This is a computational design run for a VHH nanobody against a bacterial tetratricopeptide repeat protein.

Target sequence: MEMNEQLHQKIVKLCEEGDQFAELQQMSEAIAFYQRALELVPEPKEKWSAATWIYGTLGDTYFLIKNYEDAIRSLEYALKCPDGNENPFLLLRLGESFYELGEFEKAKAYLYKAYQIEDYKIFFQEDDKYFKLIIELI

Starting binder, numbered sequentially along the chain rather than by an antibody scheme: QVQLVEYGGGSVQAGGYLRLSCVASGSTKRIYEMGWYRQAPGKERELVASIDNYRYTEYADSVKGRFTISRDNAKNTVYLQMNSLKPEDTAVYYCAARLTPSSSELYWGQGTQVTVSS

Predicted structure:
């Protein structure tokens, strides 16, 4: 499904502005821009690849500010969007978010799925605790 | 820290077809845009086709209607279907990746030769 060019450019610009704020550690502003980009995605949002990226970016940003509940909501939506259901980075962040809330069985499931796709290398830059949770399943 | 590996290059007669693929691997978490560039002898590297996470595509005018780019984000793989090939399509084809929308830096593969003979 292809998006109208003018609409696509607006969405991309808002995401780029969000990224600039995120690089400056201004996460509230970044989130606001990502949410504005998401509002431009036509309904039903889950049919558009833009939604996958934006929900994924929101989820990652919420994780970084330790808002794990909103991270999970955003990432679960991203998994329903095009190419989201087996995206190893979405699975990694979702598993990590469940871990931080103490939902260890859900964390194991998603972290192990990410491992099955990308091997242990997807954990290279992550806290050791996440890989340690799944090591018994390997 | 992204590695890009191209597959599918080779020699073909004019009017033929080839399908290129590029697999991205490494410790990167996601790739915003992937694409193909080409460089003929003595010329500068030029964009052939690109596709971003929104499935928005861009094509060089010289390949529109003949080439199709597609992407499998779950496998971090991009494909280039090249139909109705012409001798002027002869070049080294490079896979490229841009990691974020705000980055101007591209990661490059080592390239694969495409040769189209008359």
């Amino acid at each position: 499904m292809e998006m109208n060019e003018q609409l696509h450019q607006k969405i991309v610009k808002l995401c780029e502005e969000g990224d600039q704020f995120a690089e400056l550690q201004q996460m509230s502003e970044a989130i606001a821009f990502y949410q504005r980009a998401l509002e431009l995605v036509p309904e039903p949002k889950e049919k558009w690849s833009a939604a996958t990226w934006i929900y994924g970016t929101l989820g990652d940003t919420y994780f970084l500010i330790k808002n794990y509940e909103d991270a999970i909501r955003s990432l679960e939506y991203a998994l329903k969007c095009p190419d989201g259901n087996e995206n190893p980075f979405l699975l990694l962040r979702l598993g990590e978010s469940f871990y931080e809330l103490g939902e260890f069985e859900k964390a194991k499931a998603y972290l192990y799925k990410a491992y099955q796709i990308e091997d242990y290398k997807i954990f290279f830059q992550e806290d050791d605790k996440y890989f340690k949770l799944i090591i018994e399943l390997i | 820290q992204v590695q890009l590996v191209e597959y599918g290059g080779g020699s073909v007669q004019a009017g033929g077809y080839l399908r290129l693929s590029c697999v991205a691997s490494g410790s990167t978490k996601r790739i915003y845009e992937m694409g193909w560039y080409r460089q003929a002898p003595g010329k500068e590297r030029e964009l052939v086709a690109s596709i971003d996470n929104y499935r928005y595509t861009e094509y060089a005018d010289s390949v529109k209607g003949r080439f199709t780019i597609s992407r499998d984000n779950a496998k971090n793989t991009v494909y280039l279907q090249m139909n109705s090939l012409k001798p002027e399509d002869t070049a080294v084809y490079y896979c490229a990746a841009r990691l974020t929308p705000s980055s101007s830096e591209l990661y490059w593969g080592q390239g694969t030769q495409v040769t189209v003979s008359s």

Every structure here is predicted by computer, and every effect described is computed from the modelled binding interface rather than measured.

### Mutant 1: N53D and Y54K

Two neighbors in the binder's second binding loop (CDR2) change together: N53D turns a neutral amide into an acid, and Y54K replaces an aromatic ring with a positively charged chain. The pair is computed to be unfavorable. The model cannot place the binder reliably on the target before or after, so no contact explains the drop. The working design remains the starting one.

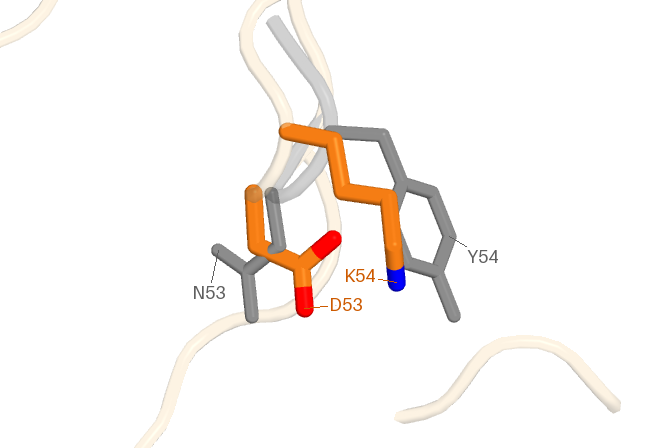
N53D and Y54K in close-up, old side chains gray and new ones orange, with the old binder laid onto the new pose; target residues are blue in these views, but none is close enough to be drawn here. Throughout, dashed lines are the polar contacts of just the one model drawn; the text counts only contacts that most of the models share.

### Mutant 2: T28K and T100D

T28K adds a positive charge in the first loop (CDR1), and T100D adds a negative one in the third (CDR3). This mutant scores below the working design. The binder's placement is still uncertain, so the model shows neither what the threonines did nor what the charges meet. Neither substitution is kept.

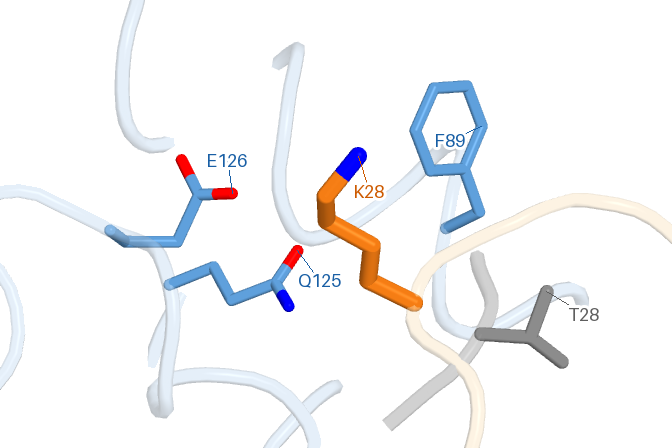
Close-up of T28K with target residues F89, Q125 and E126.

### Mutant 3: Y56E

A single substitution in CDR2, Y56E, trades a large aromatic side chain for a negatively charged one. It is computed to be unfavorable. Because nothing else changes, the loss belongs to this position, but without a dependable pose its cause stays open. Y56 is retained.

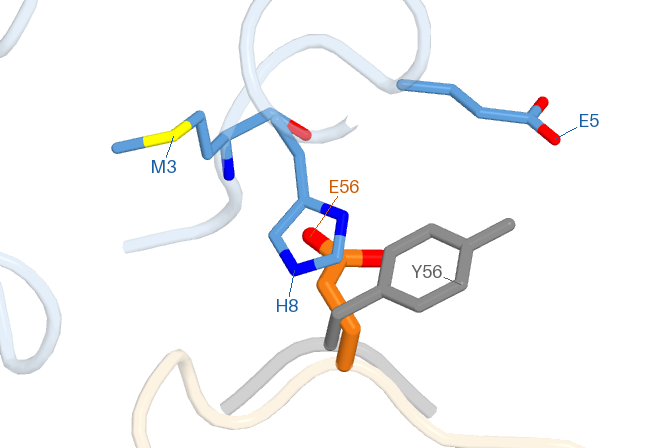
Close-up of Y56E with target residues M3, E5 and H8.

### Mutant 4: N53Q

N53Q keeps the amide group in CDR2 and lengthens the side chain that carries it. Even this conservative change scores below the working design. The polarity is nearly the same, so the added length is a possible culprit, though no trustworthy contact is available to confirm it. N53 stays.

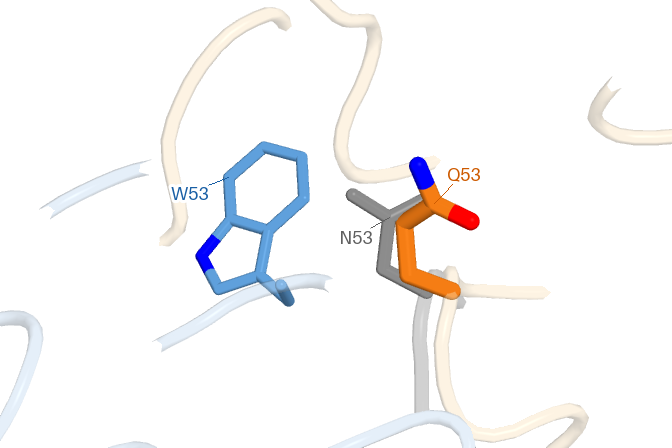
Close-up of N53Q with target residue W53.

### Mutant 5: K29F and N53S

K29F swaps a positive charge in CDR1 for an aromatic ring, while N53S shortens a polar side chain in CDR2. Together they are computed to be unfavorable. The pose remains unsettled, and the two effects cannot be separated. The working design is unchanged.

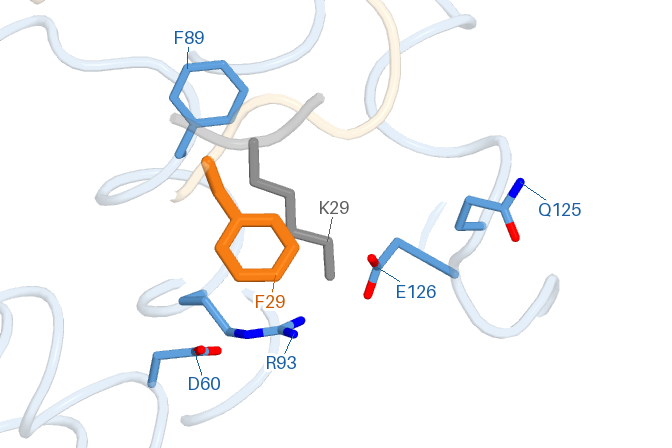
Close-up of K29F with target residues D60, F89, R93, Q125 and E126.

### Mutant 6: T28R and R55T

Here a positive charge appears in CDR1 through T28R and another disappears from CDR2 through R55T, leaving the net charge as it was. The mutant scores below the working design. With no reliable placement on the target, it is unclear which half is responsible. Both are dropped.

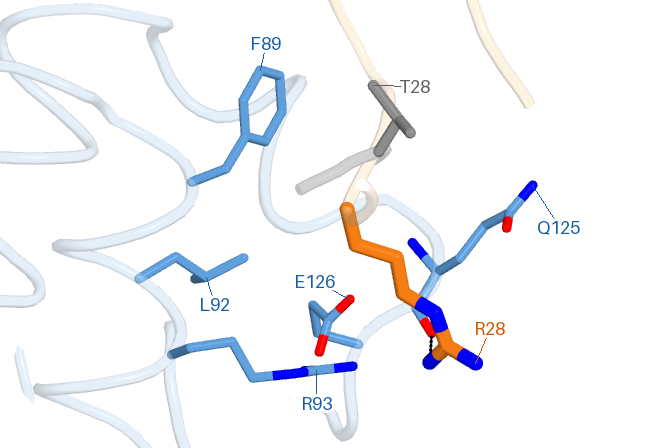
Close-up of T28R, with the old binder laid onto the new pose, and target residues F89, L92, R93, Q125 and E126.

### Mutant 7: Y54F and P101I

Y54F removes a hydroxyl from an aromatic ring in CDR2, and P101I puts a flexible, branched nonpolar side chain in CDR3. The pair scores far above the working design. Where the model previously offered no dependable contacts, the binder's F54 now lies against the target's H8, I11, V12, A50 and W53, and its I101 against the target's C15, E16 and W53. Nonpolar side chains probably suit this largely nonpolar patch. The substitutions arrived together, so neither can claim the gain alone. Both are carried forward.

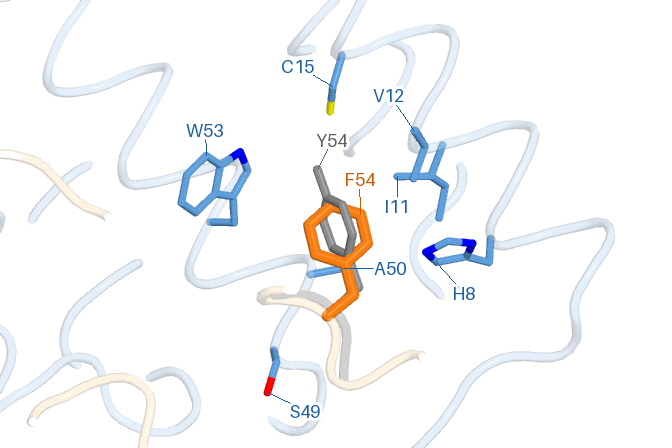
Close-up of Y54F with target residues H8, I11, V12, C15, S49, A50 and W53.

### Mutant 8: N53A

N53A, in CDR2 beside the new F54, cuts a polar side chain back to a single methyl group. It is computed to be favorable, by a clear margin. The partner does not change: both the binder's N53 and its replacement A53 rest against the target's W53. A smaller side chain may simply sit more easily beside that large ring. N53A joins the working design.

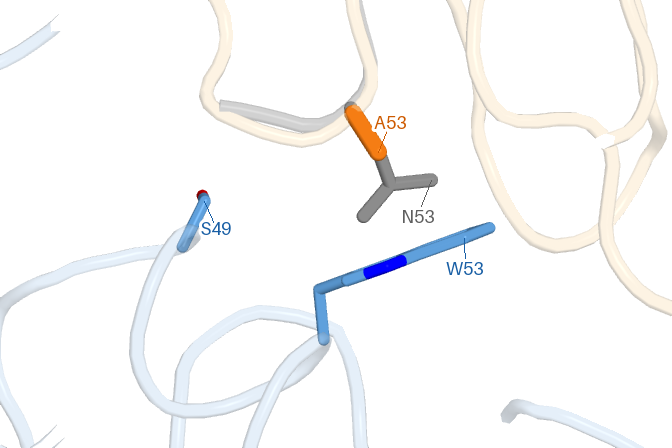
Close-up of N53A with target residues S49 and W53.

### Mutant 9: S102L

In CDR3, S102L exchanges a small polar side chain for a larger nonpolar one. It scores level with the working design. The binder's S102 touches the target's D19 and hydrogen-bonds to its E23. L102 gives up that hydrogen bond but spreads over E16, D19, Q20 and E23. The wider contact and the lost polar interaction plausibly cancel out. S102 is kept.

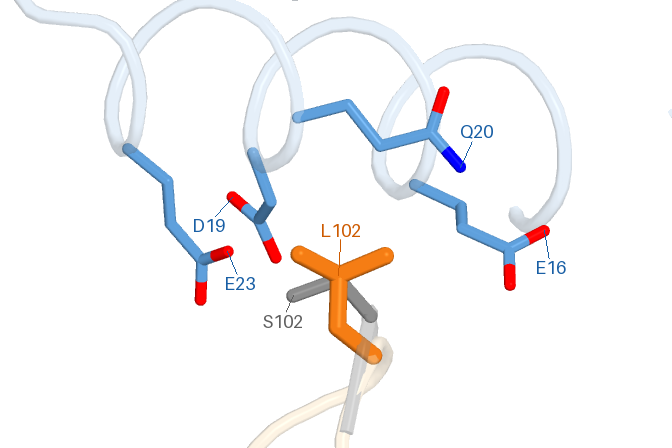
Close-up of S102L with target residues E16, D19, Q20 and E23.

### Mutant 10: T28F and Y32F

Both substitutions fall in CDR1: T28F adds an aromatic ring, and Y32F strips the hydroxyl from an existing one. Together they are computed to be favorable, again clearly. Yet the contacts say little about why. T28 rested against the target's I122, whereas F28 has no steady partner; position 32 stays against the target's W53 throughout. Nearby, the binder's K29 gains contact with the target's D60. The credit cannot be divided, and both changes enter the working design.

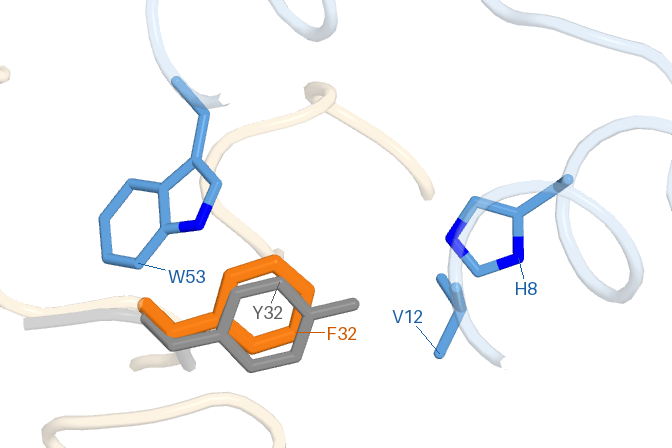
Close-up of Y32F with target residues H8, V12 and W53.

### Mutant 11: I31Y

I31Y places a bulky aromatic side chain between the binder's R30 and F32 in CDR1. It scores far below the working design. Position 31 itself only grazes the target's W53, before and after, so the visible changes lie elsewhere. K29 loses its salt bridge with the target's D60 and its contacts with D60 and F89. F28 gains contact with the target's K121 and I122, and the backbone of I101 gains a hydrogen bond to D19. The extra bulk probably disturbs the neighboring residues. I31 is restored.

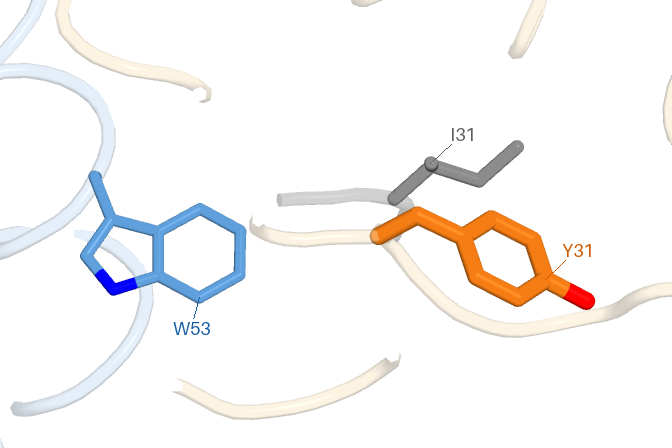
Close-up of I31Y with target residue W53.

### Mutant 12: K29N and I101E

K29N removes a positive charge from CDR1, and I101E adds a negative one to CDR3. The result is computed to be neutral. The binder's K29 makes a salt bridge with the target's D60 but also sits near the like-charged R93; N29 keeps only the contact with F89. E101 still touches the target's C15, E16 and W53 and adds hydrogen bonds, one to W53 and one from its backbone to D19, while its charge lies close to the like charge of D19. F54 also picks up contact with the target's I54. Electrostatic gains and losses may offset one another. Neither substitution is adopted.

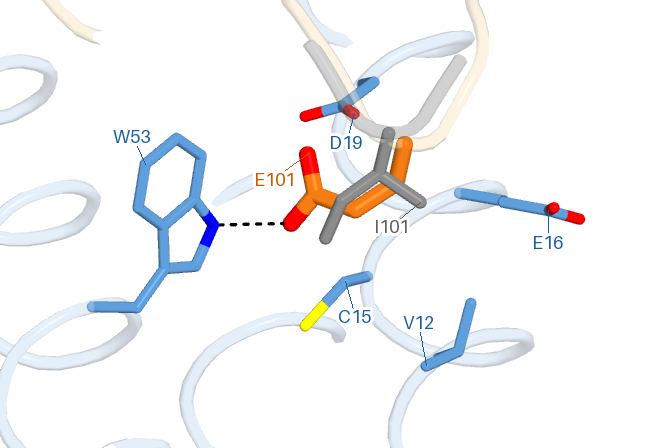
Close-up of I101E with target residues V12, C15, E16, D19 and W53.

### Mutant 13: F32G and I101Y

F32G deletes an aromatic side chain from CDR1, and I101Y installs one in CDR3. This mutant scores far below the working design. The binder's F32 lay against the target's W53, and G32 scarcely reaches it. Y101 keeps contact with the target's E16 and W53, gains V12 and loses C15. Glycine has no side chain to cover W53, which probably contributes, but the share due to I101Y is unknown. Both positions revert.

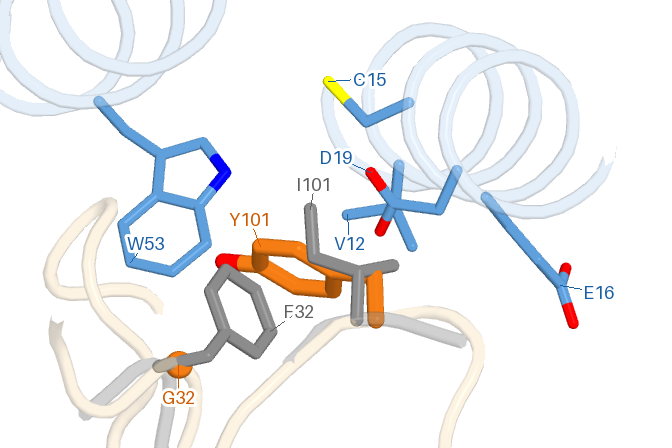
Close-up of F32G and I101Y with target residues V12, C15, E16, D19 and W53.

### Mutant 14: S27T and I101L

S27T adds a methyl group in CDR1, and I101L rearranges the same number of carbons in CDR3. The mutant scores about even with the working design. Residue 27 makes only a marginal contact with the target's Q125 in either form. L101 holds the contacts of I101 with the target's C15, E16 and W53, adds V12, and makes a backbone hydrogen bond to D19. Leucine and isoleucine are alike in size and polarity, which fits the small effect. The working design stands.

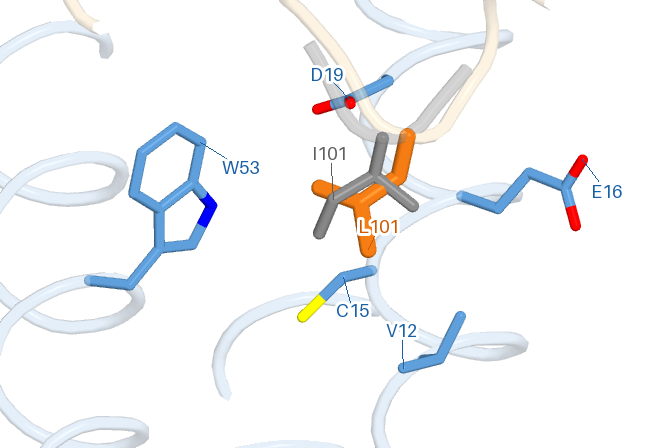
Close-up of I101L with target residues V12, C15, E16, D19 and W53.

### Mutant 15: S27D and R30K

Both changes are in CDR1: S27D introduces an acid, and R30K swaps one positively charged side chain for another. Together they are computed to be unfavorable. D27 gains a hydrogen bond to the target's Q125. K30 keeps its contact with the target's W53 and its hydrogen bond to T57, but loses the one R30 made to the backbone of W53, along with contacts to G56, F89 and L90. K29 and S102 also lose their contacts with D60 and D19. Lysine keeps the charge but has fewer hydrogen-bonding groups than arginine, a likely part of the loss. Neither change is kept.

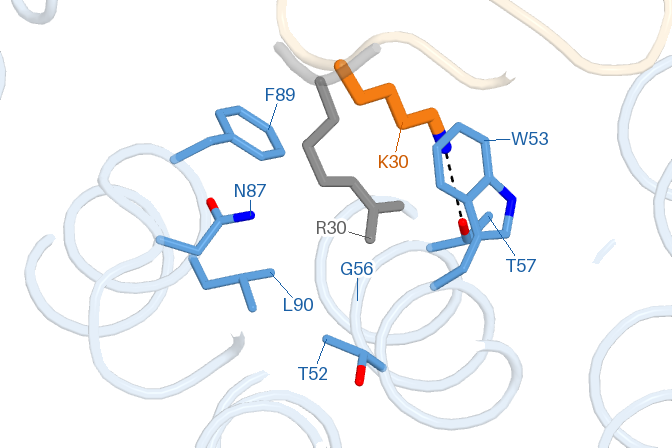
Close-up of R30K with target residues T52, W53, G56, T57, N87, F89 and L90.

### Mutant 16: A53S

A53S returns a small polar group to CDR2. It is computed to make no real difference. The binder's S53 touches the target's W53 just as A53 does. Both side chains are small, which may be what matters most here. A53 remains.

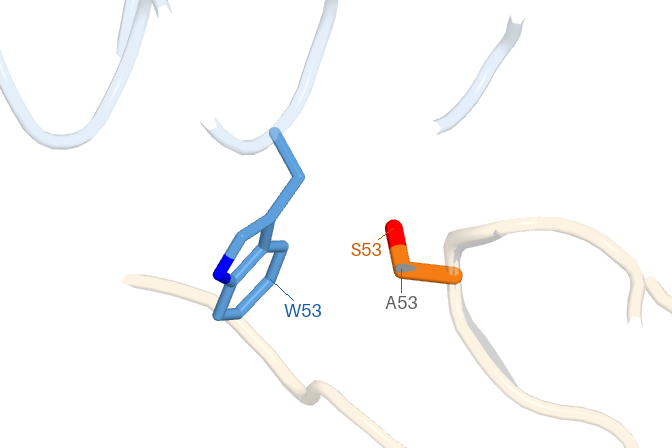
Close-up of A53S with target residue W53.

### Mutant 17: R30L

R30L, alone this time, replaces the CDR1 arginine with a nonpolar side chain. It scores far below the working design. L30 still touches the target's W53, G56 and L90, but loses F89 and both hydrogen bonds, to the backbone of W53 and to the side chain of T57. Elsewhere, the backbone of the binder's own T57 loses its hydrogen bond to the target's E2, while that of I101 gains one to D19; K29 also moves out of its crowded position near R93. Leucine cannot replace arginine's polar interactions, the likeliest reason for the drop. R30 is retained.

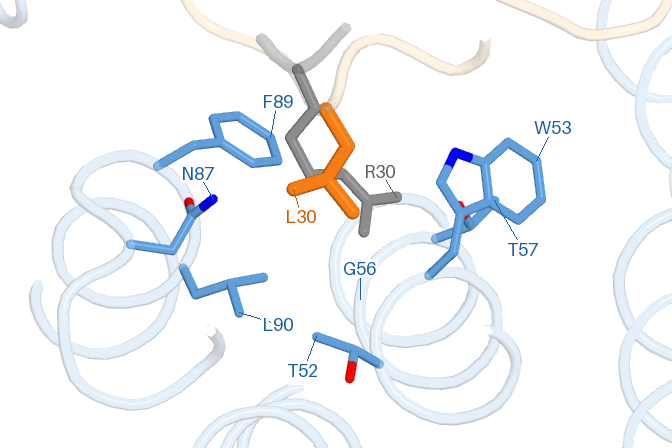
Close-up of R30L with target residues T52, W53, G56, T57, N87, F89 and L90.

### Mutant 18: L99M and S102L

Two CDR3 positions change: L99M substitutes one nonpolar side chain for another, and S102L again replaces serine with leucine. The pair scores level with the working design. Residue 99 makes only slight contact with the target's W53 in either form. L102 once more trades the hydrogen bond to E23 for broader contact with E16, D19, Q20 and E23, and K29 loses its contact with D60. A near balance of gains and losses is again plausible. Neither substitution is carried forward.

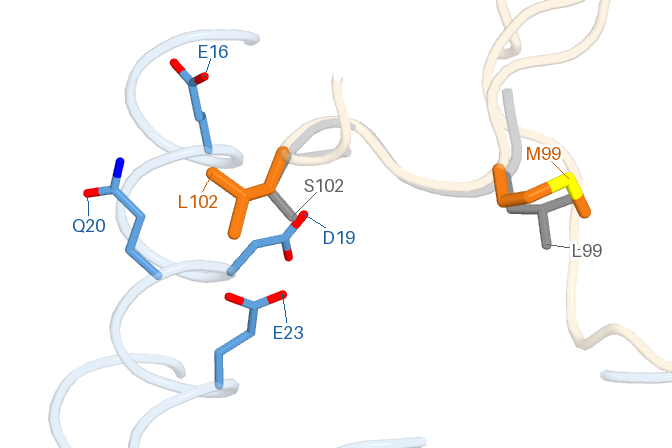
Close-up of L99M and S102L with target residues E16, D19, Q20 and E23.

### The final design

The best design overall carries T28F, Y32F, N53A, Y54F and P101I, and is predicted to be far better than the starting binder, with a confidently modelled interface.

Final binder: QVQLVEYGGGSVQAGGYLRLSCVASGSFKRIFEMGWYRQAPGKERELVASIDAFRYTEYADSVKGRFTISRDNAKNTVYLQMNSLKPEDTAVYYCAARLTISSSELYWGQGTQVTVSS

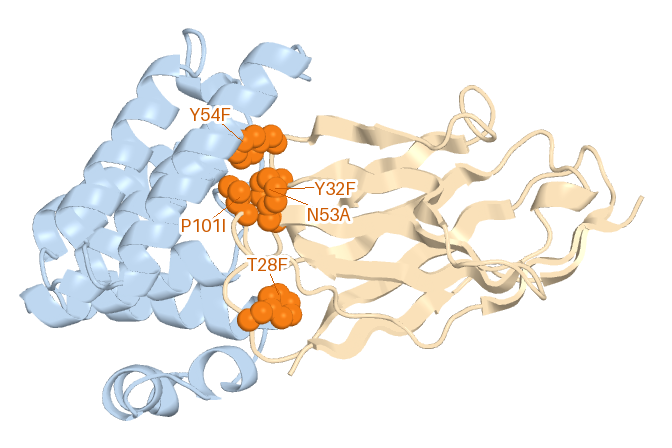
The whole final complex, target pale blue and binder pale orange, with the side chains that differ from the start shown as orange spheres.

### What this target wants from a binder

The predictions favor a binder built around the target's W53, with nonpolar side chains on it and polar ones around it.

At position 54, they favor phenylalanine, which reaches H8, I11, V12, A50 and W53, though its gain came jointly with P101I. At 101, isoleucine and leucine look interchangeable. Glutamate was tolerated alongside K29N, so a nonpolar residue is not strictly required. At 32, an aromatic ring covers W53; glycine did badly, but only in company with I101Y. At 53, small is favored: alanine beats asparagine, and serine matches alanine.

Arginine at 30 has the clearest polar role. Leucine alone cost a great deal, and lysine, paired with S27D, also fell short. Tyrosine at 56 lies against the target's E2, E5 and H8, where the acid of Y56E would be expected to meet like charge. R55 forms a salt bridge with the target's D83, so a positive charge makes sense there, though its loss was tried only together with T28R.

Other positions are more forgiving or less certain. S102 can become leucine with little predicted change. K29 pairs with D60 but crowds R93, and its replacement by asparagine, alongside I101E, was neutral. The benefit of F28 is unexplained and inseparable from that of F32.

The predictions advise against bulk at 31, a longer side chain at 53, negative charge at 56, and the loss of arginine at 30.